User: The target is a UPF0033 domain-containing protein from Acidilobus, or possibly one domain of it: MKVFDYRGKECPEGYVLAMRVIDGLSPGEEAEVLMDSWRCAAMIAYSLKDNRRVKVDVDKEGSVIKFRFTRLSAPT
The starting design is an 87-residue minibinder: SEEVWRTVEAAFDLMERAKRENGRFRRLVESALNHPVSKREIDEIVELLRKLGEEFRADPKVIEAAATSLKFLLVMEQGAKFDLNSQ

This is the structural model for those sequences.
């Protein structure tokens, strides 16, 4: 599993980078993205709320927002 | 996509306008960012934002994005994990 550290990125750049990570996942692959911008994180969450091809888990550890993306094998 | 970040940018502008024009909303959000609050209290703050968005005649899509973003922020600030796929 790869970890992408995008803390310090401005929006929408941080959001665009995170979406590229997702686009690069093969079915069953996971990736983790770190951010510290609620604006960027909200863009990701809103963009993916209806996406059935990727599972998204979000956790906050201190000031760091941690996304874990899992590419699912098929849409439902 | 460009459509998503434009909508979320408008949603943040809506939230900022709400804080500027409604002191109760501003104080509730500030309290929820600095102190523990219940799920019910979070839902009430989010519903106040929806009402304000309707009063401002904001695009329903923007109101939804603002409500989603605010709930996400407040839930995460309370230390809860957030499963996006179950929302």
């Amino acid at each position: 599993m790869k970890v992408f550290d995008y803390r310090g990125k401005e929006c929408p750049e941080g959001y665009v980078l995170a979406m590229r990570v997702i686009d690069g996942l093969s079915p069953g692959e996971e990736a983790e993205v770190l951010m510290d911008s609620w604006r960027c994180a909200a863009m990701i969450a809103y963009s993916l709320k209806d996406n059935r091809r990727v599972k998204v888990d979000v956790d906050k550890e201190g000031s760091v927002i941690k996304f874990r993306f899992t590419r699912l094998s098929a849409p439902t | 996509s460009e459509e998503v970040w434009r909508t979320v940018e408008a949603a943040f502008d809506l939230m900022e306008r709400a804080k500027r024009e409604n002191g109760r909303f501003r104080r509730l959000v500030e309290s929820a960012l600095n102190h523990p609050v219940s799920k019910r209290e979070i839902d009430e703050i989010v519903e106040l934002l929806r009402k304000l968005g309707e009063e401002f005649r904001a695009d329903p899509k923007v109101i939804e994005a603002a409500a989603t973003s605010l709930k996400f922020l407040l839930v995460m600030e309370q230390g809860a994990k957030f499963d996006l796929n179950s929302q």
Where do they meet?

Model: All structures and binding outcomes here are computed predictions, not measurements. The binder's first helix lies against a helical surface of the target that includes Tyr15, Arg39, Ala42, Met43 and Tyr46. Its fourth helix spans target Tyr46, Trp38 and the strand carrying Val58 and Lys60, and its tail loop pairs with that strand.

User: What happens to binding in the Asn85Asp variant?

Model: It likely stays put. In the binder's tail, Asn85 hydrogen-bonds to the backbone of target Val54 and Val56 and rests against Lys55. Aspartate holds no steady contact, and binder Phe82 loses its backbone bond to target Val58, yet these losses carry no clear cost. The starting design remains the parent, meaning the best so far.

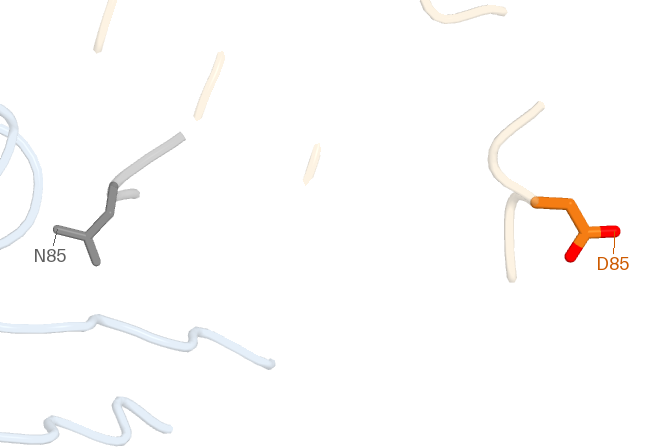
Asn85Asp with the old binder laid onto the new pose, old side chain gray and new orange; target residues, otherwise blue, are too distant to appear. These views use one predicted model apiece and draw its polar contacts as dashes; the description keeps to bonds found in a majority of the models.

User: Tell me what Lys81Met does to affinity for the target.

Model: It leaves predicted affinity about unchanged. The tail's Lys81 leans on target Asp59, whereas methionine only grazes Asp57 and Val58. Nearby contacts are both gained and lost, and the parent stays.

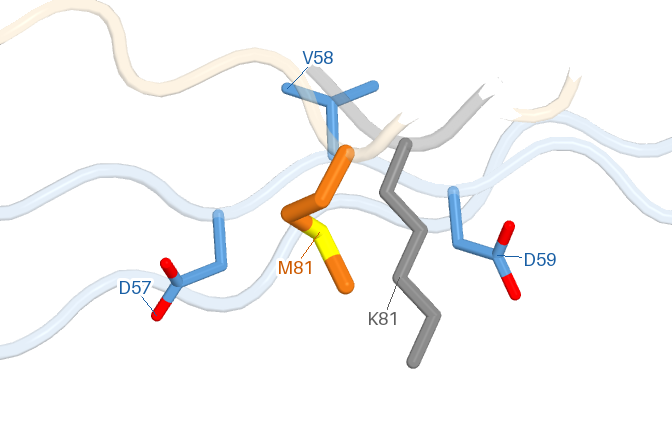
Lys81Met beside target Asp57, Val58 and Asp59.

User: I'm curious whether Ser69His holds the target more firmly than the parent does.

Model: No, far less firmly in the prediction. Ser69, on the binder's fourth helix, just brushes target Ala42. With histidine the binder cannot be placed reliably, so a lack of room for the ring is only an inference.

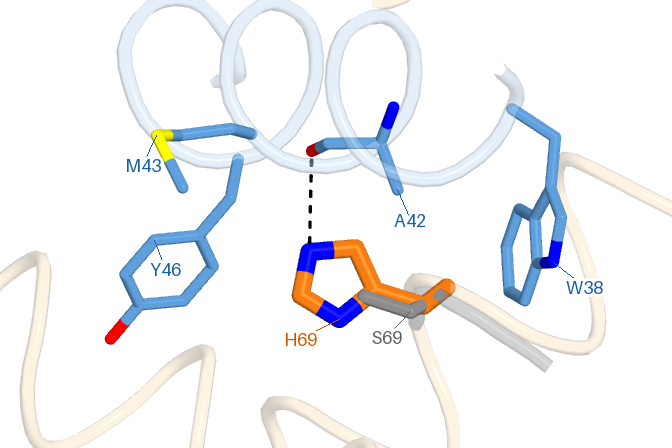
Ser69His with target Trp38, Ala42, Met43 and Tyr46.

User: What happens to binding with Trp5Ile?

Model: It is predicted to go up, making this the new parent. Both side chains sit against target Pro12, Tyr15 and Met43 from the first helix. Binder Val4 now also reaches target Met43 and Tyr46, although binder Glu9 loses its salt bridge to Arg39. The smaller hydrophobic residue may let the helix settle more snugly.

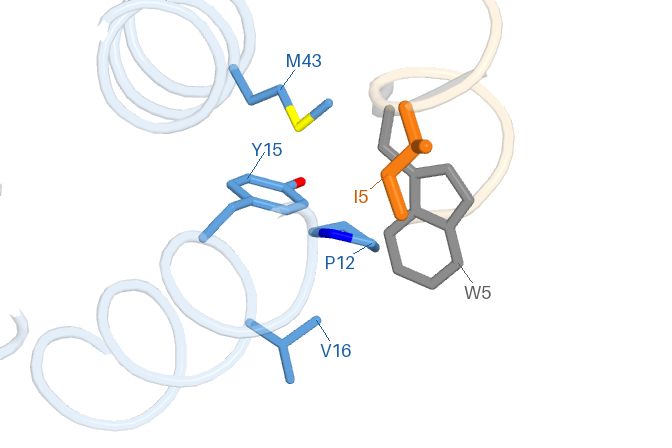
Trp5Ile with target Pro12, Tyr15, Val16 and Met43.

User: What does Met76Tyr do to affinity?

Model: It lowers predicted affinity. From the fourth helix, Met76 touches target Trp38, Val58, Asp59 and Lys60, while tyrosine keeps only Lys60. A rigid ring seems poorly suited to this space between helix and strand.

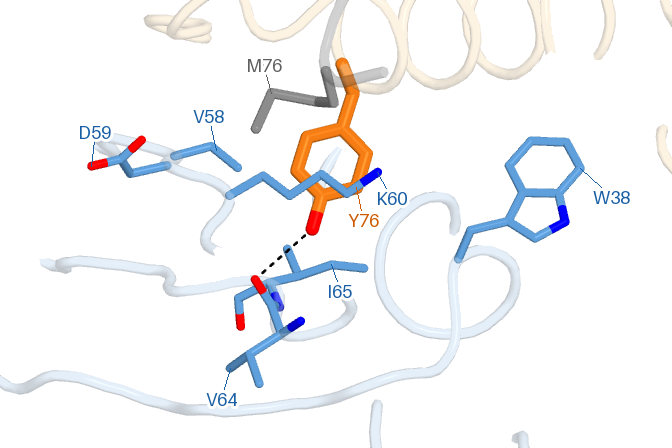
Met76Tyr near target Trp38, Val58, Asp59 and Lys60.

User: Does Val8Tyr leave the target more firmly bound?

Model: No, the modelled hold is much weaker. Tyrosine keeps valine's contacts with target Ala42, Met43 and Tyr46 and adds a hydrogen bond to the Ala42 backbone. However, binder Val4 and Ile5 both lose target Met43, and Val4 loses Tyr46. The bulky ring probably props the first helix away.

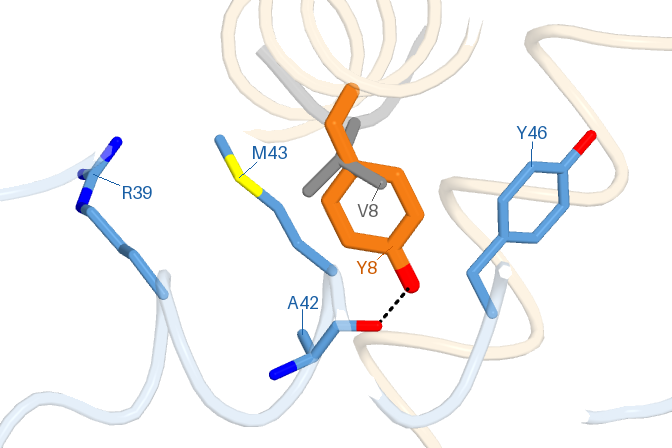
Val8Tyr against target Arg39, Ala42, Met43 and Tyr46.

User: How does binding respond to Thr68Leu?

Model: It is expected to rise, and the mutation is carried forward. Threonine makes no lasting contact from the fourth helix, but leucine reaches target Tyr46 and Lys49. Its longer nonpolar side chain plausibly suits the aromatic ring and lysine's hydrocarbon stem. The gain comes despite the tail losing backbone bonds to target Val56 and Val58.

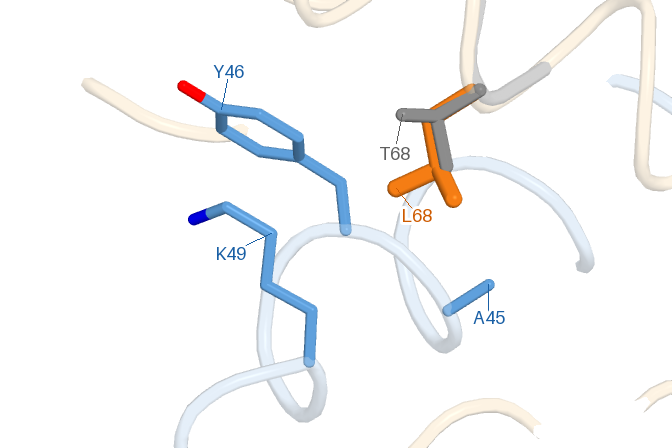
Thr68Leu beside target Ala45, Tyr46 and Lys49.

User: Tell me what Ile5Met does to affinity.

Model: It lowers computed affinity, so Ile5 stays. Methionine meets the same target residues, Pro12, Tyr15 and Met43, so the contacts do not explain the drop. Isoleucine's compact, branched shape may fit better than either flexible methionine or bulky tryptophan.

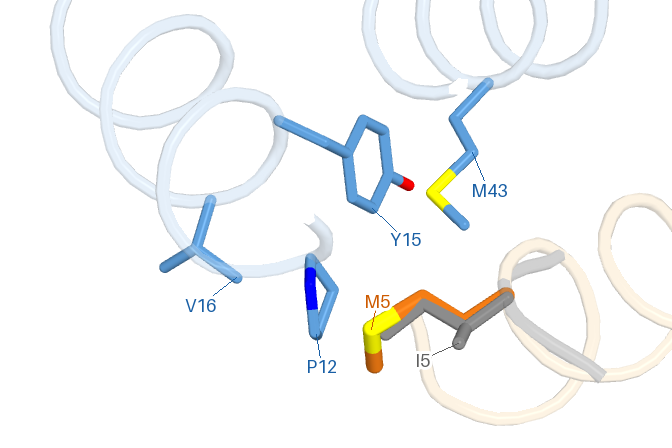
Ile5Met with target Pro12, Tyr15, Val16 and Met43.

User: Does Lys61Met+Asn85Ser grip more firmly than the parent?

Model: No, about as firmly by prediction, and neither mutation is kept. On the fourth helix, residue 61 only skims target Tyr46 in either form. In this parent, Asn85 merely grazes target Lys49, Asn51 and Val54, and serine finds no steady partner.

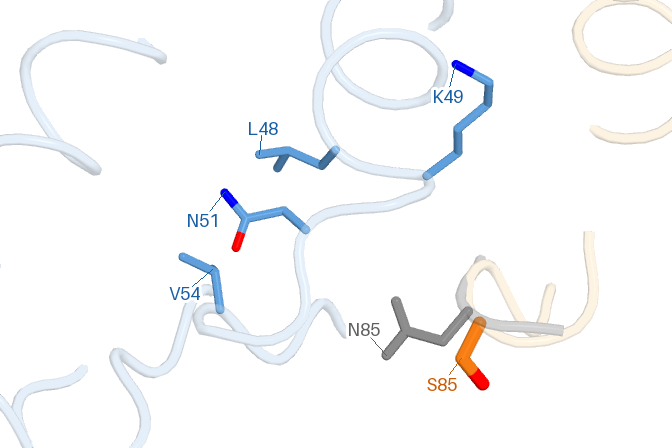
Asn85Ser near target Leu48, Lys49, Asn51 and Val54.

User: What happens to binding in the Val8Leu variant?

Model: It is predicted to stay put, so Val8 remains. Leucine retains target Met43 and Tyr46 but gives up Ala42, and binder Val4 loses Met43. This first-helix position apparently tolerates a slightly larger aliphatic residue, though not tyrosine.

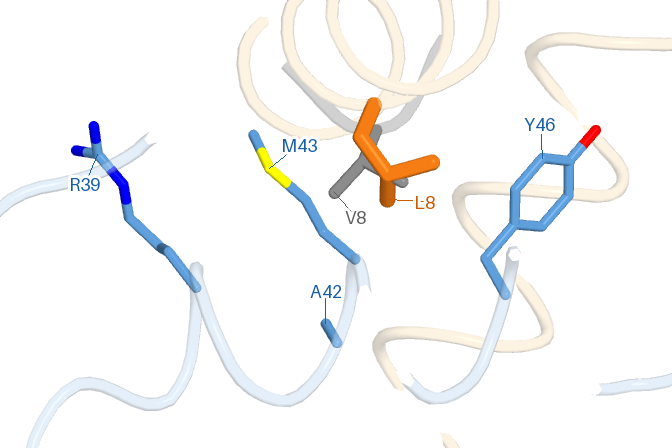
Val8Leu against target Arg39, Ala42, Met43 and Tyr46.

User: What does Leu68Val do to affinity?

Model: It reduces modelled affinity. Valine scarcely reaches target Tyr46 and Lys49, where leucine nestles. Valine is about the size of the original threonine, which suggests that this position needs length as well as hydrophobicity.

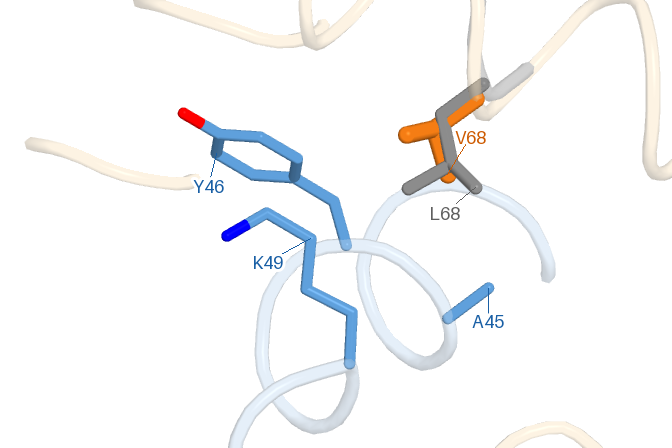
Leu68Val beside target Ala45, Tyr46 and Lys49.

User: I'm curious whether Met76Phe binds more firmly than the parent.

Model: No, less firmly as computed. Both residues lie against target Val58, Asp59 and Lys60, so the contacts alone give no reason. Together with tyrosine, the result hints that aromatic rings fit poorly here, with or without a hydroxyl.

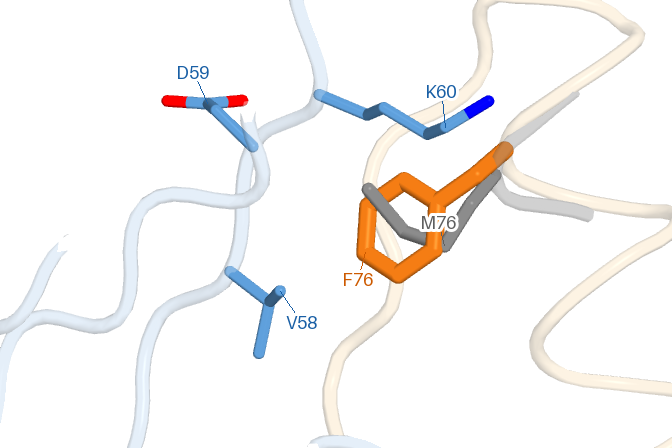
Met76Phe near target Val58, Asp59 and Lys60.

User: What becomes of binding with Val4Phe?

Model: It is predicted to fall sharply. Phenylalanine keeps valine's target partners, Tyr15, Met43, Tyr46 and Ser47, but its neighbors suffer. Binder Ser1 loses its backbone hydrogen bond to target Tyr15, while binder Thr7 and Val8 lose target Tyr46 and Ala42, respectively. Extra bulk may again be displacing the first helix.

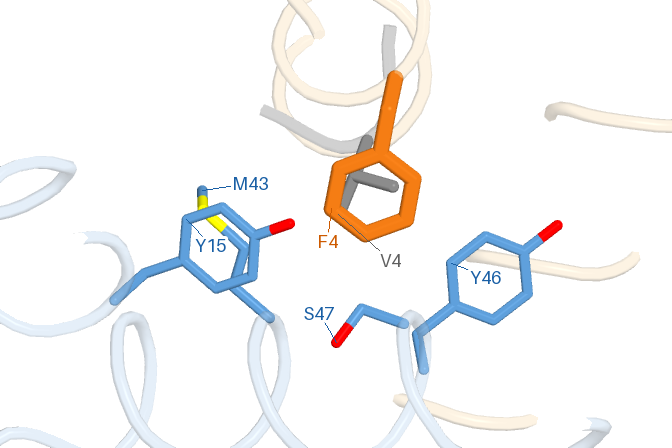
Val4Phe among target Tyr15, Met43, Tyr46 and Ser47.

User: Tell me what Met76Leu does to affinity.

Model: It raises predicted affinity, and this variant becomes the parent. Leucine keeps target Val58, Asp59 and Lys60 and adds Trp38. The tail regains its backbone bonds to target Val56 and Val58, although binder Phe72 loses Ala42 and Ala45. A branched aliphatic side chain seems to fill this space better than methionine or a ring.

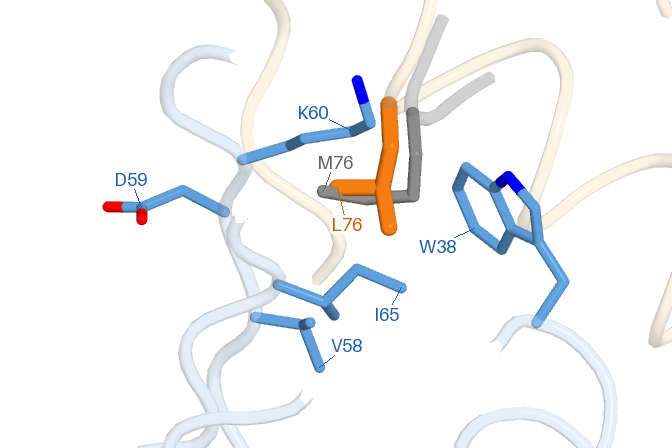
Met76Leu with target Trp38, Val58, Asp59, Lys60 and Ile65.

User: Is the target held more firmly with Glu9Asn?

Model: No, about as firmly in the prediction, so the parent is unchanged. On the first helix, Glu9 forms a salt bridge with target Arg39 and touches Met43. Asparagine offers only a hydrogen bond to Arg39, suggesting that the negative charge is dispensable.

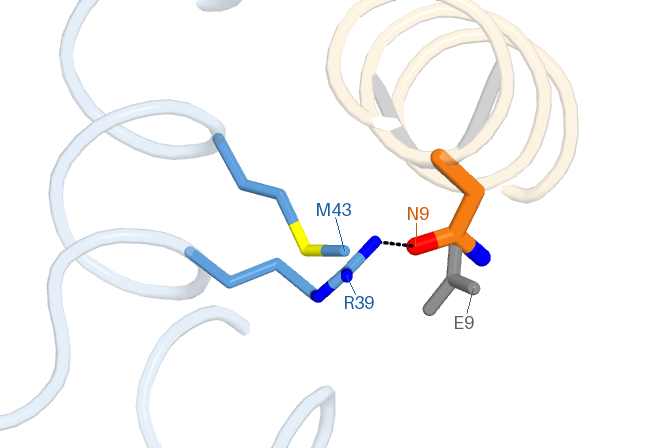
Glu9Asn beside target Arg39 and Met43.

User: What happens to binding with Glu9Asn+Phe72Met?

Model: It is expected to go up, and both mutations enter the parent. Asn9 again trades the salt bridge for a hydrogen bond to target Arg39. On the fourth helix, Phe72 touches target Trp38, Ala41, Val58 and Phe67, while methionine touches Ala41, Ala45 and Val58. Binder Phe82 also settles against target Val58. Since Glu9Asn alone is neutral in the previous step, the gain points to Phe72Met, at least alongside Asn9. A flexible chain may follow this surface better than a ring.

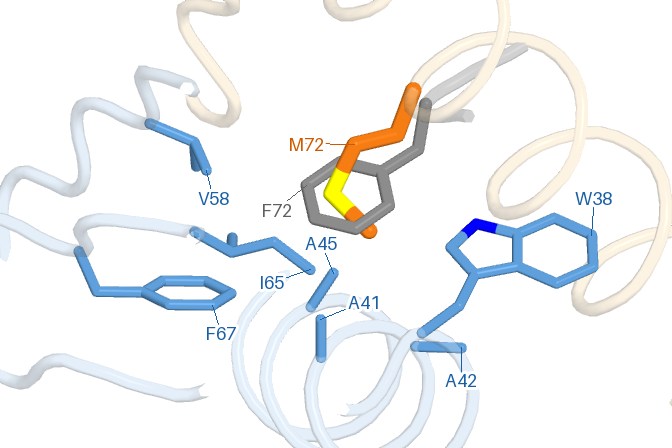
Phe72Met among target Trp38, Ala41, Ala45, Val58 and Phe67.

User: What does Met15Ile do to affinity?

Model: It leaves computed affinity essentially unchanged and is not kept. Neither side chain at this position on the binder's first helix makes steady contact with the target.

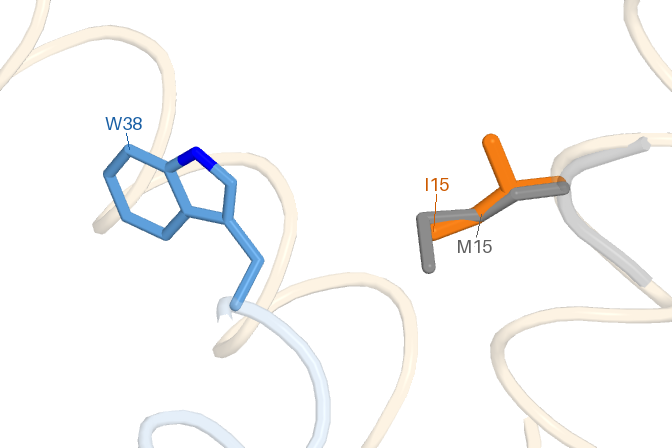
Met15Ile near target Trp38.

User: Does Ala80Glu give a firmer hold than the parent?

Model: No, the predicted hold is about the same, so alanine stays. Either residue in this binder loop only brushes target Asp59, perhaps too lightly for the added like charge to matter.

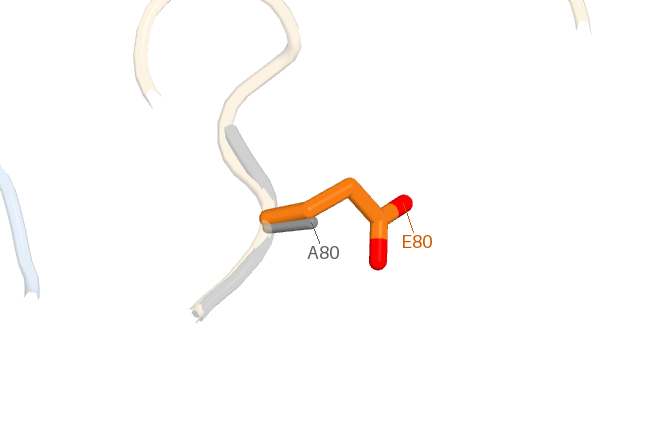
Ala80Glu, with no target residue close enough to be drawn.

User: What happens to binding in the Leu68Ile variant?

Model: It is predicted to stay level, and leucine is retained. Leu68 lies against target Ala45, Tyr46 and Lys49, while isoleucine keeps only Lys49. Reaching that lysine, which threonine and valine do not do well, may be enough.

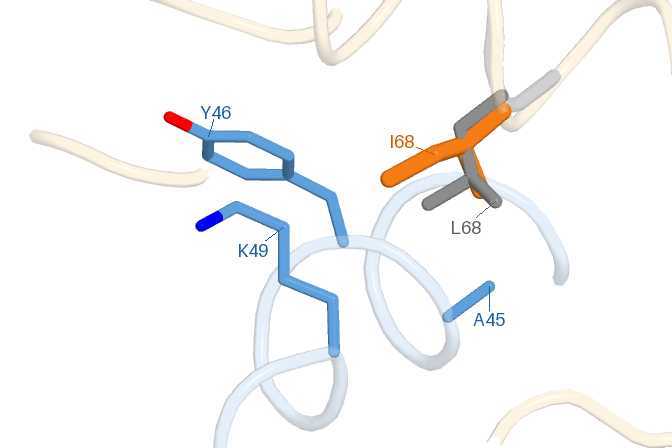
Leu68Ile beside target Ala45, Tyr46 and Lys49.

User: Which design comes out best overall?

Model: The one carrying Trp5Ile+Glu9Asn+Thr68Leu+Phe72Met+Met76Leu, which is predicted to bind far better than the start and has a confidently modelled interface. Its sequence is: SEEVIRTVNAAFDLMERAKRENGRFRRLVESALNHPVSKREIDEIVELLRKLGEEFRADPKVIEAAALSLKMLLVLEQGAKFDLNSQ

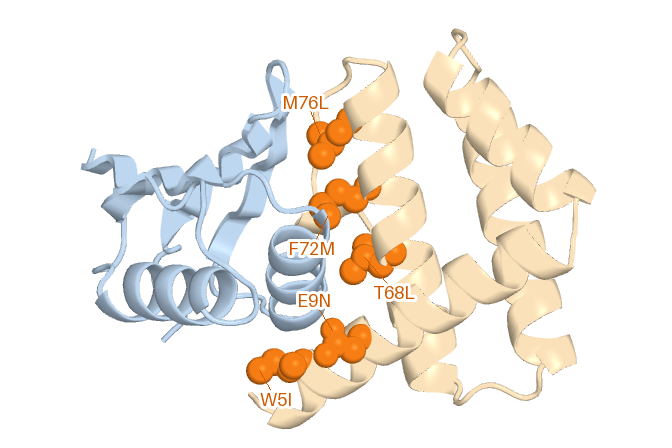
The whole final complex, with the target pale blue, the binder pale orange and side chains that differ from the start as orange spheres.

User: What does this target want from a binder?

Model: The predictions favor closely fitted, mostly aliphatic side chains on two helices. On the binder's first helix, that means valine at 4, isoleucine at 5 and valine or leucine at 8, covering the patch around target Tyr15, Met43 and Tyr46. Either glutamate or asparagine at 9 can partner target Arg39.

On the fourth helix, they favor leucine or isoleucine at 68 to reach target Lys49, methionine at 72 over target Ala41, Ala45 and Val58, and leucine at 76 against the strand. In the best design, binder Glu64 and Glu77 form salt bridges with target Lys49 and Lys60, binder Phe12 covers target Trp38, and binder Phe82 and Leu84 pair with the strand's backbone, though no step tests these positions. The substitutions tried at binder positions 15, 61, 80, 81 and 85 matter little.

The predictions disfavor short side chains at binder position 68, tryptophan or methionine at 5 and aromatic rings at 76. The largest predicted losses come from putting a ring where a small residue faces the target's helices: phenylalanine at 4, tyrosine at 8 or histidine at 69.